Antibody Fv Mutants Against a Ketosteroid Isomerase-Related Protein

Target, a ketosteroid isomerase-related protein from Actinomycetes: MRTPEETVRAVAAGVCRLMRGGLTDAEETAQLDALAACYAEETDVCHPFDPVGGTPLRSRAALREHFGAGGRPAGVERYDVVDDRVHLTPDPEVVVFEFRYAGVIDGRAFTLPCIFVVRVRDGEIVESRDYVDHLAGARAFGRLPALAAALTAAQPT

Starting Fv, numbered sequentially along each chain: VH: QVQLQESGPGLVKPSETLSLTCTVSGGSVSISKVYWGWIRQPPGKGLEWIGSIDYNGNTKYNPSLKSRVTISVDTSKNQFSLKMNSMTAADTAVYYCARDSRLPPKDPYSPSTYAFDYWGQGTLVTVSS VL: QSALTQPPSVSGAPGQRVAISCTGSSAILFLMNPYHWYQQLPRTAPKLLIYGDSNRPSGVPDRFSGSQSGTSASLVITGLQPEDEADYFCQSEDGFRPRPVFGTGTKVTVL

Computed backbone of the complex, before any changes:
């Protein structure tokens, strides 16, 4: 049985394995299944800082689809978890996972600060609020123009 | 400049194996930062990616076709090839080879990306008894 | 298995503006794969028109432009010309590299 700390660290490590690339089809499927297995069959995951209003993910199947839909930039050279800390709370089910993704894409270094506030029950995530620096992500992944267009498309200009 | 040309039979009987070859000229099949791909287009329909291979022989296949597709590279002939088993009438299409190249962005805010920047002229393959 | 949905056809008079949409699955915006566009003239191979959402290869006129906002990408043709009458396909990726997925295609008719 994974601890809450082991569970949240497995999520971030699994994302990094997918982003580094070089997986066979079978290895990619296994990694996606392992990521999904970190979450309870019924769960509640959202990204509160999503600038374009993401939809909460309410099931393990939705999480698997979410992780599988992610894009990998062609030029990823390094993609790691750094400066990671798990803060315990008075509620033994709830942890705060503070970390950064960091690496190199197309020869340019990046960092992507994250804080996940996570409830883990029986080694499975039943609730998570994933606070991500979406601007840093958009810069690192070359999505700044798309972000600007999405924000302006919400209002007539 | 790079040119690609498909070659192989235009007629294949049902249940037989399709074998196509793409000859690369004006450049090397051994170049890094590219994938060599096969894409097909049934008459009057859209494009379907079949699979790709890099210069090291690492392959990726369309999951819907993977069980009957093999792509290989022959660096000595500057060629890459497609074999597709168990052909049916539904496999009648124009078959293209294409180079999927890692292209730099034109602006400083975007990373490189892969896109099919060179295509062969295509070869019609008809599956008929 | 995610298909990219395009309108089957669009039309415009010479000199007009037409836009072609390409719609895929949702994801966090910065994790979205980029979109590419191909022009296919009658009885010819596709030709790369736009890559990485908005980049034009050398030789593609600046009246062609592309953009992405969320799960939707757009190709815009301004100053429509008779030679622009063709099929247009978007392309993105499904999962992790390389898994190209093409759109359903749009026929542009010049009136």
């Amino acid at each position: 049985m994974r601890t809450p700390e082991e569970t949240v660290r497995a999520v971030a490590a699994g994302v990094c394995r997918l982003m580094r690339g070089g997986l066979t089809d079978a290895e990619e499927t296994a990694q996606l299944d392992a990521l999904a297995a970190c979450y309870a069959e019924e769960t509640d995951v959202c990204h509160p800082f999503d600038p374009v209003g993401g939809t909460p993910l309410r099931s393990r199947a939705a999480l698997r689809e979410h992780f599988g839909a992610g894009g990998r930039p062609a030029g990823v050279e390094r993609y790691d978890v750094v400066d990671d800390r798990v803060h315990l709370t008075p509620d033994p089910e709830v942890v705060v996972f503070e970390f950064r993704y960091a690496g190199v894409i197309d020869g340019r270094a990046f960092t992507l600060p994250c804080i996940f506030v996570v409830r883990v029950r029986d080694g499975e995530i039943v609730e998570s609020r994933d606070y991500v620096d979406h601007l840093a992500g958009a810069r690192a992944f070359g999505r700044l123009p798309a972000l600007a267009a999405a924000l302006t498309a919400a209002q007539p200009t | 400049q790079v040119q690609l040309q498909e070659s192989g039979p235009g007629l294949v009987k049902p249940s037989e194996t399709l074998s196509l070859t793409c000859t690369v000229s004006g450049g090397s099949v051994s170049i890094s930062k590219v994938y060599w791909g096969w894409i097909r287009q049934p008459p009057g329909k859209g494009l379907e990616w079949i699979g790709s291979i890099d210069y090291n022989g690492n392959t990726k296949y369309n999951p819907s076709l993977k069980s009957r597709v093999t792509i290989s590279v022959d660096t000595s002939k500057n060629q890459f090839s497609l074999k597709m088993n168990s052909m049916t009438a539904a496999d009648t299409a124009v078959y293209y080879c294409a180079r999927d190249s890692r292209l730099p962005p034109k602006d400083p805010y975007s990373p490189s990306t892969y896109a099919f920047d060179y295509w062969g002229q295509g070869t019609l393959v008809t599956v008929s008894s | 298995q995610s298909a990219l949905t395009q309108p089957p056809s669009v039309s415009g008079a010479p000199g007009q503006r037409v836009a072609i949409s390409c719609t895929g699955s949702s994801a966090i915006l910065f994790l979205m794969n980029p979109y590419h566009w191909y022009q296919q003239l009658p009885r010819t191979a596709p030709k790369l028109l736009i890559y990485g959402d908005s980049n034009r290869p050398s030789g593609v006129p600046d009246r062609f432009s592309g953009s992405q906002s969320g799960t939707s990408a757009s190709l815009v043709i301004t100053g429509l010309q008779p030679e622009d009458e063709a099929d247009y396909f978007c392309q993105s990726e499904d999962g992790f590299r390389p898994r190209p997925v093409f759109g359903t295609g749009t026929k542009v008719t010049v009136l």

All structures and outcomes here are computed predictions, not experimental measurements.

1. Problem: Heavy Y114 in CDR-H3 rests on target A74, and light F30 in CDR-L1 nestles among target L112, V132, H134, G137, A138, F141 and R143. How do heavy Y114->F and light F30->V alter recognition? Solution: Predicted recognition worsens, so the start remains the running best. Heavy F114 still meets A74, but light V30 makes only a backbone hydrogen bond to target R143, and light L31 leaves target F141. Valine is probably too small for this largely nonpolar pocket, though neither mutation is tested alone.

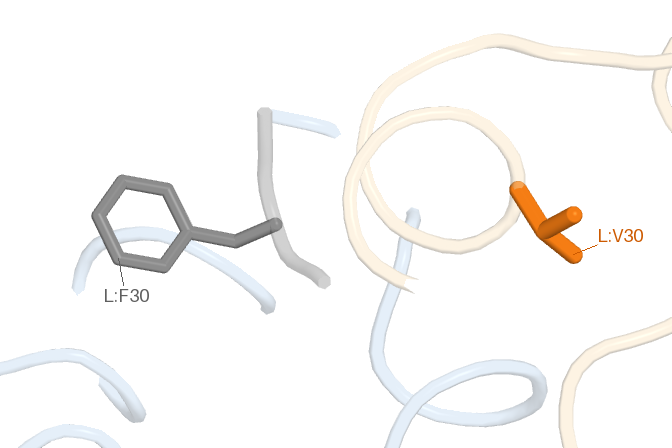
Light F30->V with the old binder overlaid on the new pose, the old side chain gray and the new orange; target residues, blue in close-ups, are too distant to appear. The close-ups each come from a single predicted structure, whose polar contacts are dashed; only those that persist from model to model count as bonds in the text.

2. Problem: Light N33 in CDR-L1 skims target loop residues G70 to R72, plus A69 and R143. Would light N33->S make a stronger or weaker candidate? Solution: Neither; it is predicted to be equivalent and is not kept. Serine grazes target G71 and R143, suggesting one marginal polar side chain replaces another.

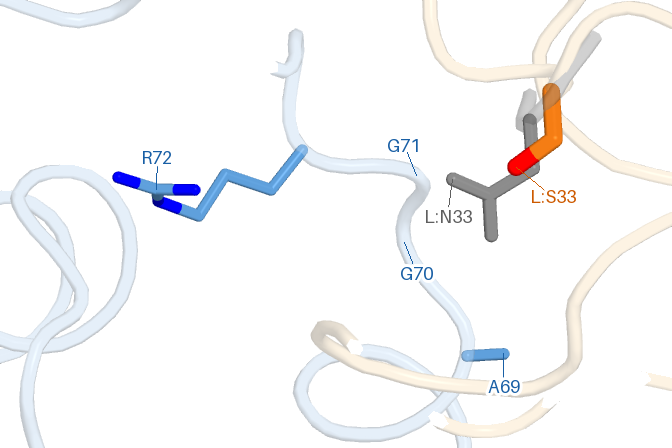
Light N33->S with target A69, G70, G71 and R72.

3. Problem: Heavy R102 in CDR-H3 forms a salt bridge with target D106. Light L31 touches target F141 and bonds backbone to backbone with G71. Are heavy R102->K and light L31->F bad news for binding? Solution: Yes, predicted binding falls, and both are dropped. Lysine keeps the bridge and adds target A74. Phenylalanine keeps the backbone bond and trades F141 for target M19, while light F30 loses target H134. These modest changes do not clearly explain the decline.

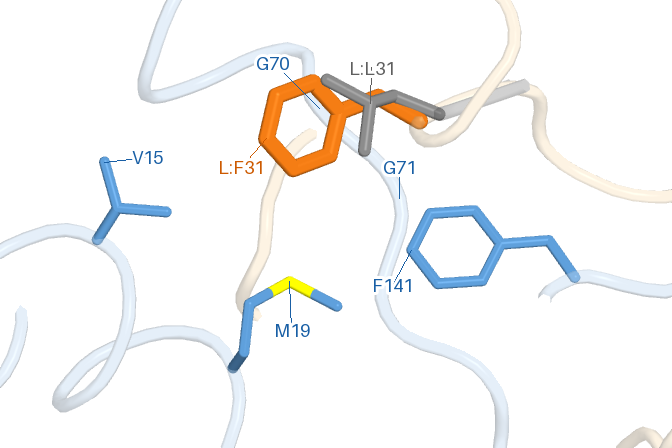
Light L31->F with target V15, M19, G70, G71 and F141.

4. Problem: Light L31 adjoins target G71 and F141. In CDR-L3, light D94 has no lasting contact, and light F96 lies against target L18, M19, G70 and R72. Good or bad for binding: light L31->F, D94->Q and F96->Y? Solution: Good, by prediction, and this mutant becomes the running best. Light F31 and Q94 only brush the target. Light Y96 keeps the ring's contacts, bonds through its backbone to target E28, and reaches the backbone of target F67, presumably with its hydroxyl. Light G95 and R97 also gain backbone hydrogen bonds. A better-seated CDR-L3 may be responsible, but no single mutation can take credit.

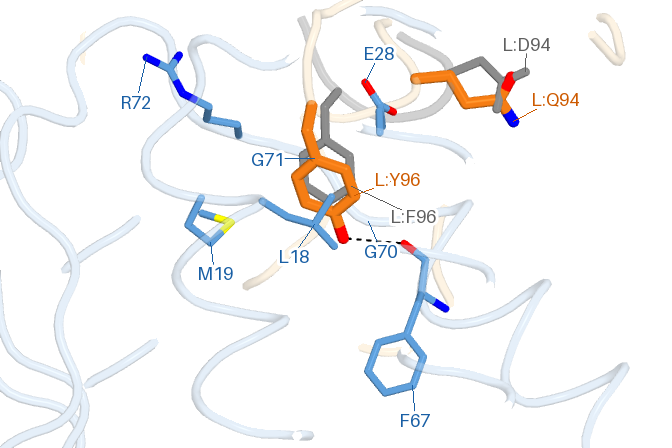
Light F96->Y and D94->Q with target L18, M19, E28, F67, G70, G71 and R72.

5. Problem: Heavy Y114 touches target A74, light L29 leans on target helix residues A146 and L147, and light G95 bonds to the backbone of target G70. Should I prioritize heavy Y114->R with light L29->G and G95->F? Solution: No, predicted binding falls sharply. Arginine still meets A74, but light G29 loses its hold, and light F95 contacts target G68 and A69 without the backbone bond. Removing a hydrophobic side chain and crowding a close backbone approach may both hurt.

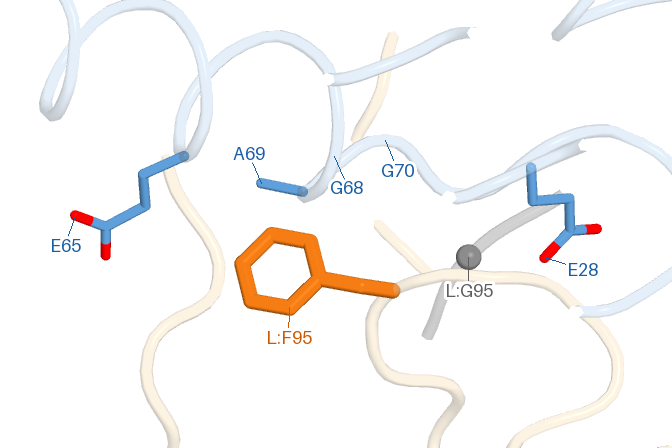
Light G95->F with target E28, E65, G68, A69 and G70.

6. Problem: Heavy R102 touches target A74 and pairs with D106, while light S26 grazes target A69. True or false: the heavy R102->T, light S26->G mutant binds about as well as the running best? Solution: False; it is predicted to bind worse and is discarded. Light G26 still grazes A69, but short, neutral threonine cannot make the salt bridge, the likelier cost. Light I28 also loses target H47.

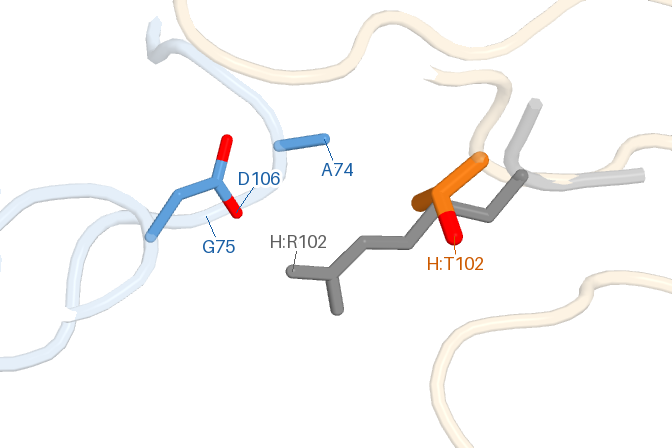
Heavy R102->T with target A74, G75 and D106.

7. Problem: Light F31 brushes target G71 and F141, light M32 brushes R143, and light Y96 sits among target L18, M19, E28 and the G70 loop. How do light F31->N, M32->D and Y96->D alter recognition? Solution: Predicted recognition worsens greatly, and the running best stands. The mutant has no reliable modelled placement, so its contacts are unknown. Plausibly, losing two rings removes nonpolar burial, and light D96 repels target E28.

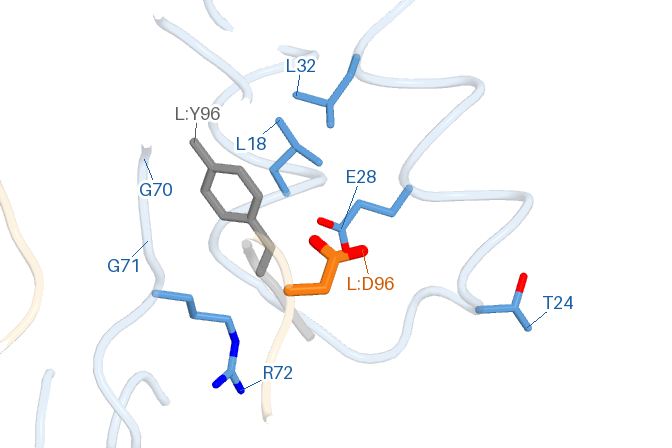
Light Y96->D overlaid on the earlier design's pose, with target L18, T24, E28, L32, G70, G71 and R72.

8. Problem: Light M32 in CDR-L1 makes only glancing contact with target R143. Would light M32->L make a stronger or weaker candidate? Solution: Neither, the prediction suggests, and methionine stays. Leucine, similarly sized and nonpolar, makes the same faint contact.

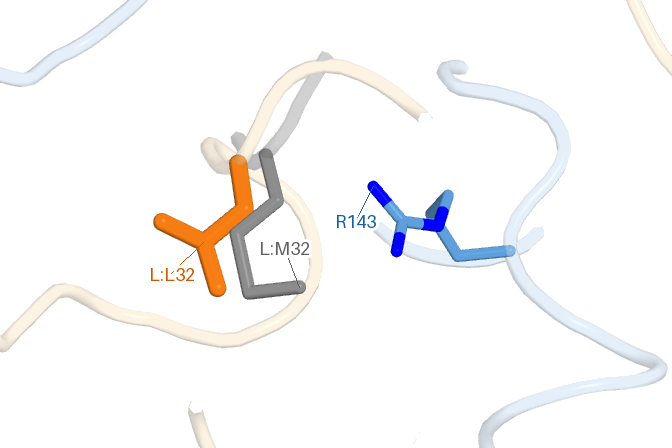
Light M32->L with target R143.

9. Problem: Heavy P111 in CDR-H3 rests against target I105 and F141. Is heavy P111->I bad news for binding? Solution: No, it is predicted to be good news and gives the new running best. Isoleucine keeps both partners and adds target P73, D106 and G142. Light L29 gains target R143, and light F31 gains M19. The branched hydrophobic side chain probably fills the space between target strand and helix more fully than proline.

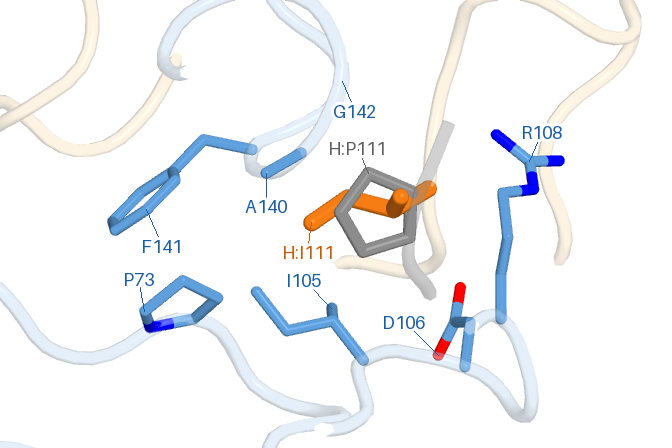
Heavy P111->I with target P73, I105, D106, R108, A140, F141 and G142.

10. Problem: Heavy Y109 in CDR-H3 covers target helix residues L144 and P145. Good or bad for binding: heavy Y109->L? Solution: Neither, as modelled, so tyrosine stays. Leucine keeps only P145, and some light-chain contacts fade. This patch apparently does not require a ring.

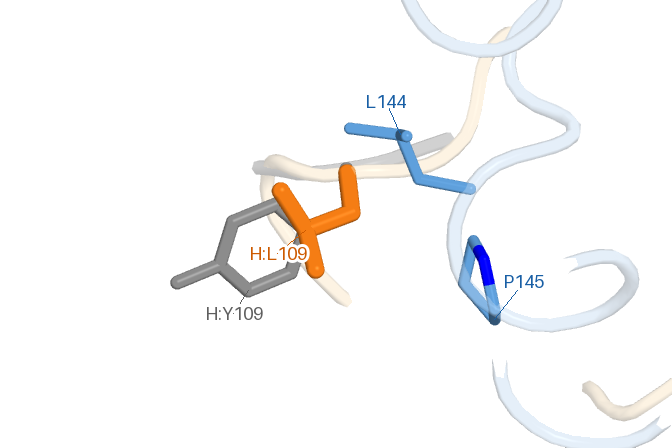
Heavy Y109->L with target L144 and P145.

11. Problem: Light P34 touches target R143, light D53 in CDR-L2 forms a salt bridge with it, and light G95 bonds to the backbone of target G70 and R72. Should I prioritize light P34->W, D53->W and G95->T? Solution: No, predicted binding drops steeply. Light W34 meets target F141 and R143, and light W53 meets P145 and A146, but the bridge and both backbone bonds vanish. The binder shifts, pulling light I28 off target H47, H66 and H134. Added bulk probably disrupts the fit, with the blame hard to divide.

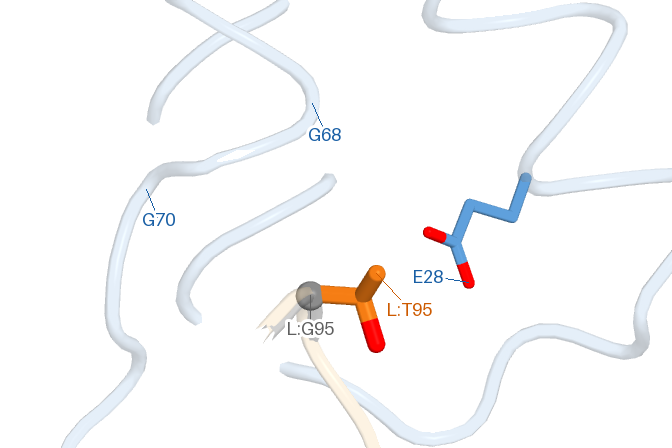
Light G95->T with target E28, G68 and G70.

12. Problem: Heavy I111 spans target P73, I105, D106, F141 and G142. Light F31 now meets target M19, H66, F67 and G70, and light Y96 bonds to the F67 backbone. True or false: heavy I111->P with light F31->L and Y96->F leaves binding about equal? Solution: False; these reversions are predicted to bind worse and are rejected. Proline keeps only I105 and F141, leucine turns to F141, and phenylalanine loses the F67 bond. Given mutant 9, losing isoleucine is the likely cause.

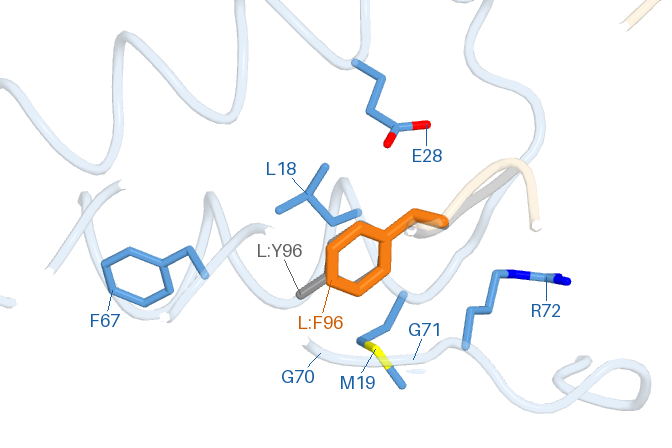
Light Y96->F with target L18, M19, E28, F67, G70, G71 and R72.

13. Problem: Heavy S110 in CDR-H3 lies just within reach of target R108, G142 and P145. How does heavy S110->G alter recognition? Solution: Predicted recognition is essentially unchanged, and serine stays. Glycine makes a backbone hydrogen bond to R108, while light L29 loses one to target R143. The serine side chain seems to contribute little.

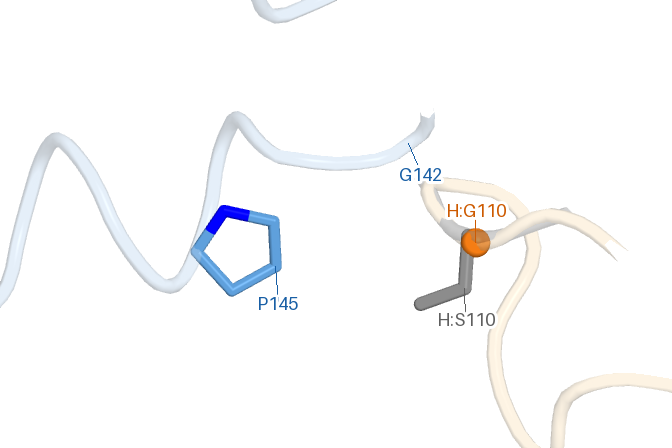
Heavy S110->G with target G142 and P145.

14. Problem: Light L29 contacts target R143 and A146, and light F31 contacts target M19, H66, F67 and G70. Would light L29->F with F31->I make a stronger or weaker candidate? Solution: Neither; predicted binding is similar, and the running best stands. Light F29 adds target V52 and L147, while light I31 settles against G70 and F141. Both keep their backbone bonds. These sites seem to accept varied hydrophobic shapes, though the effects could cancel.

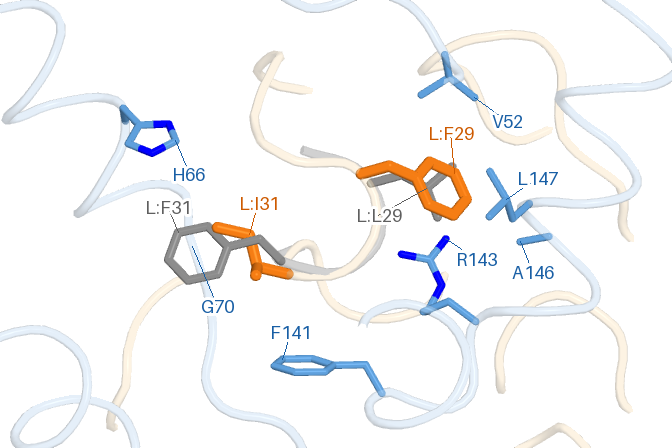
Light L29->F and F31->I with target V52, H66, G70, F141, R143, A146 and L147.

15. Problem: Light F31 lies by target M19, H66, F67 and G70, and light Y96 bonds to the F67 backbone. Are light F31->L and Y96->F bad news with heavy I111 in place? Solution: No, they are predicted to be neutral and are not adopted. Leucine moves to target F141, and phenylalanine keeps the ring's contacts without the F67 bond. The hydroxyl therefore looks dispensable, and the decline in mutant 12 points to heavy I111->P.

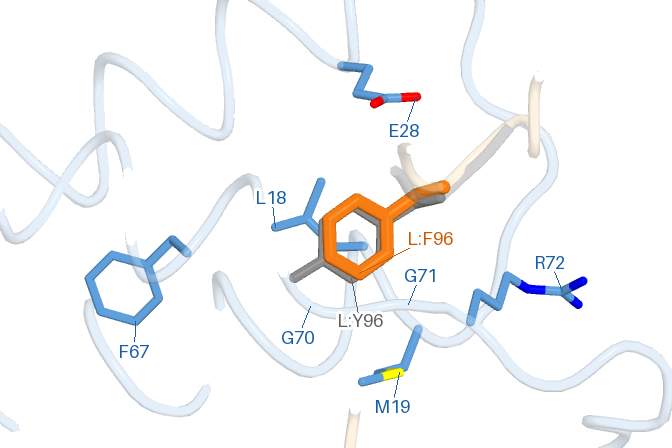
Light Y96->F with target L18, M19, E28, F67, G70, G71 and R72.

16. Problem: Heavy S112 in CDR-H3 hydrogen bonds to target D106 through both backbone and side chain. Good or bad for binding: heavy S112->D? Solution: Neither, by prediction, and serine stays. Aspartate keeps only the backbone bond and puts like charges close together. The contacts do not explain why this is tolerated.

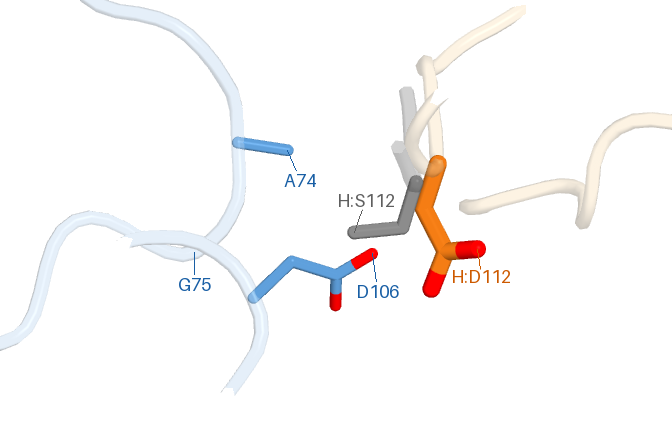
Heavy S112->D with target A74, G75 and D106.

17. Problem: Light M32 now bonds through its backbone to target R143, and light N33 touches target G71. Should I prioritize light M32->L with N33->S? Solution: Yes, predicted binding rises, and this becomes the running best. Leucine keeps the bond and adds target A69, while serine only skims G71 and R143. Each was neutral alone in an earlier design, so the gain may depend on their pairing or on mutations adopted since.

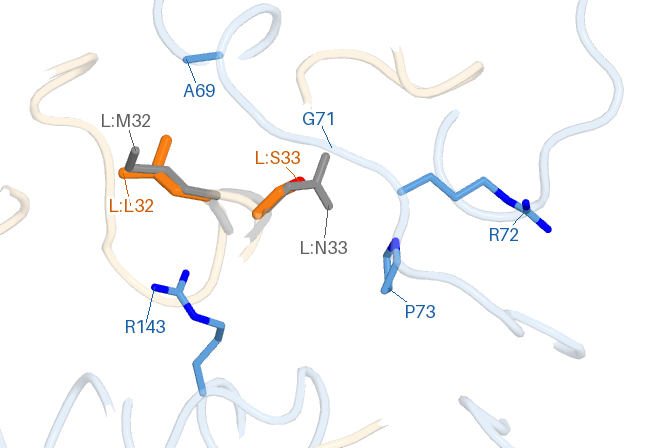
Light M32->L and N33->S with target A69, G71, R72, P73 and R143.

The best design overall is mutant 17, which carries heavy P111->I and light L31->F, M32->L, N33->S, D94->Q and F96->Y. Its modelled interface is confident, and it is predicted to bind far better than the start.

Final sequence: VH: QVQLQESGPGLVKPSETLSLTCTVSGGSVSISKVYWGWIRQPPGKGLEWIGSIDYNGNTKYNPSLKSRVTISVDTSKNQFSLKMNSMTAADTAVYYCARDSRLPPKDPYSISTYAFDYWGQGTLVTVSS VL: QSALTQPPSVSGAPGQRVAISCTGSSAILFFLSPYHWYQQLPRTAPKLLIYGDSNRPSGVPDRFSGSQSGTSASLVITGLQPEDEADYFCQSEQGYRPRPVFGTGTKVTVL

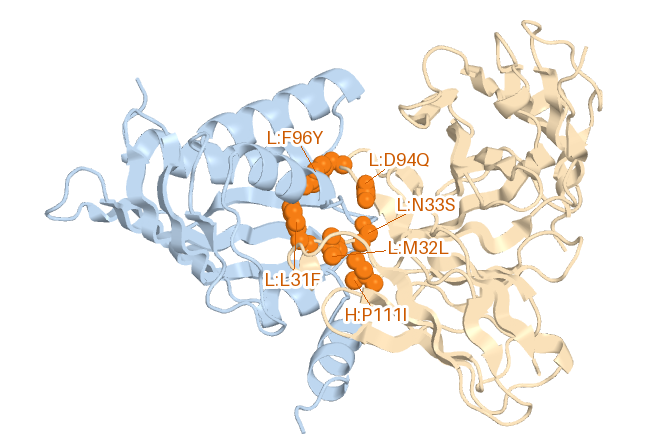
The final complex, with the target pale blue, the binder pale orange and side chains that differ from the start as orange spheres.

What does this target want from a binder? The predictions favor hydrophobic anchors: phenylalanine at light 30 in the pocket around target L112, V132 and F141, an aromatic ring at light 96 against target L18 and M19, and isoleucine at heavy 111 beside target F141, the one gain traced to a single mutation. Light 29, 31 and 32 and heavy 109 accept more than one large, mostly nonpolar side chain.

Around these anchors, the predictions favor keeping heavy R102 opposite target D106, light D53 opposite target R143, and glycine at light 95, where the two backbones meet. They disfavor shrinking the anchors, putting polar or acidic residues in place of the hydrophobic ones at light 31, 32 and 96, and adding bulk at light 34, 53 and 95. These cautions come from combined mutations, so each position's share remains uncertain.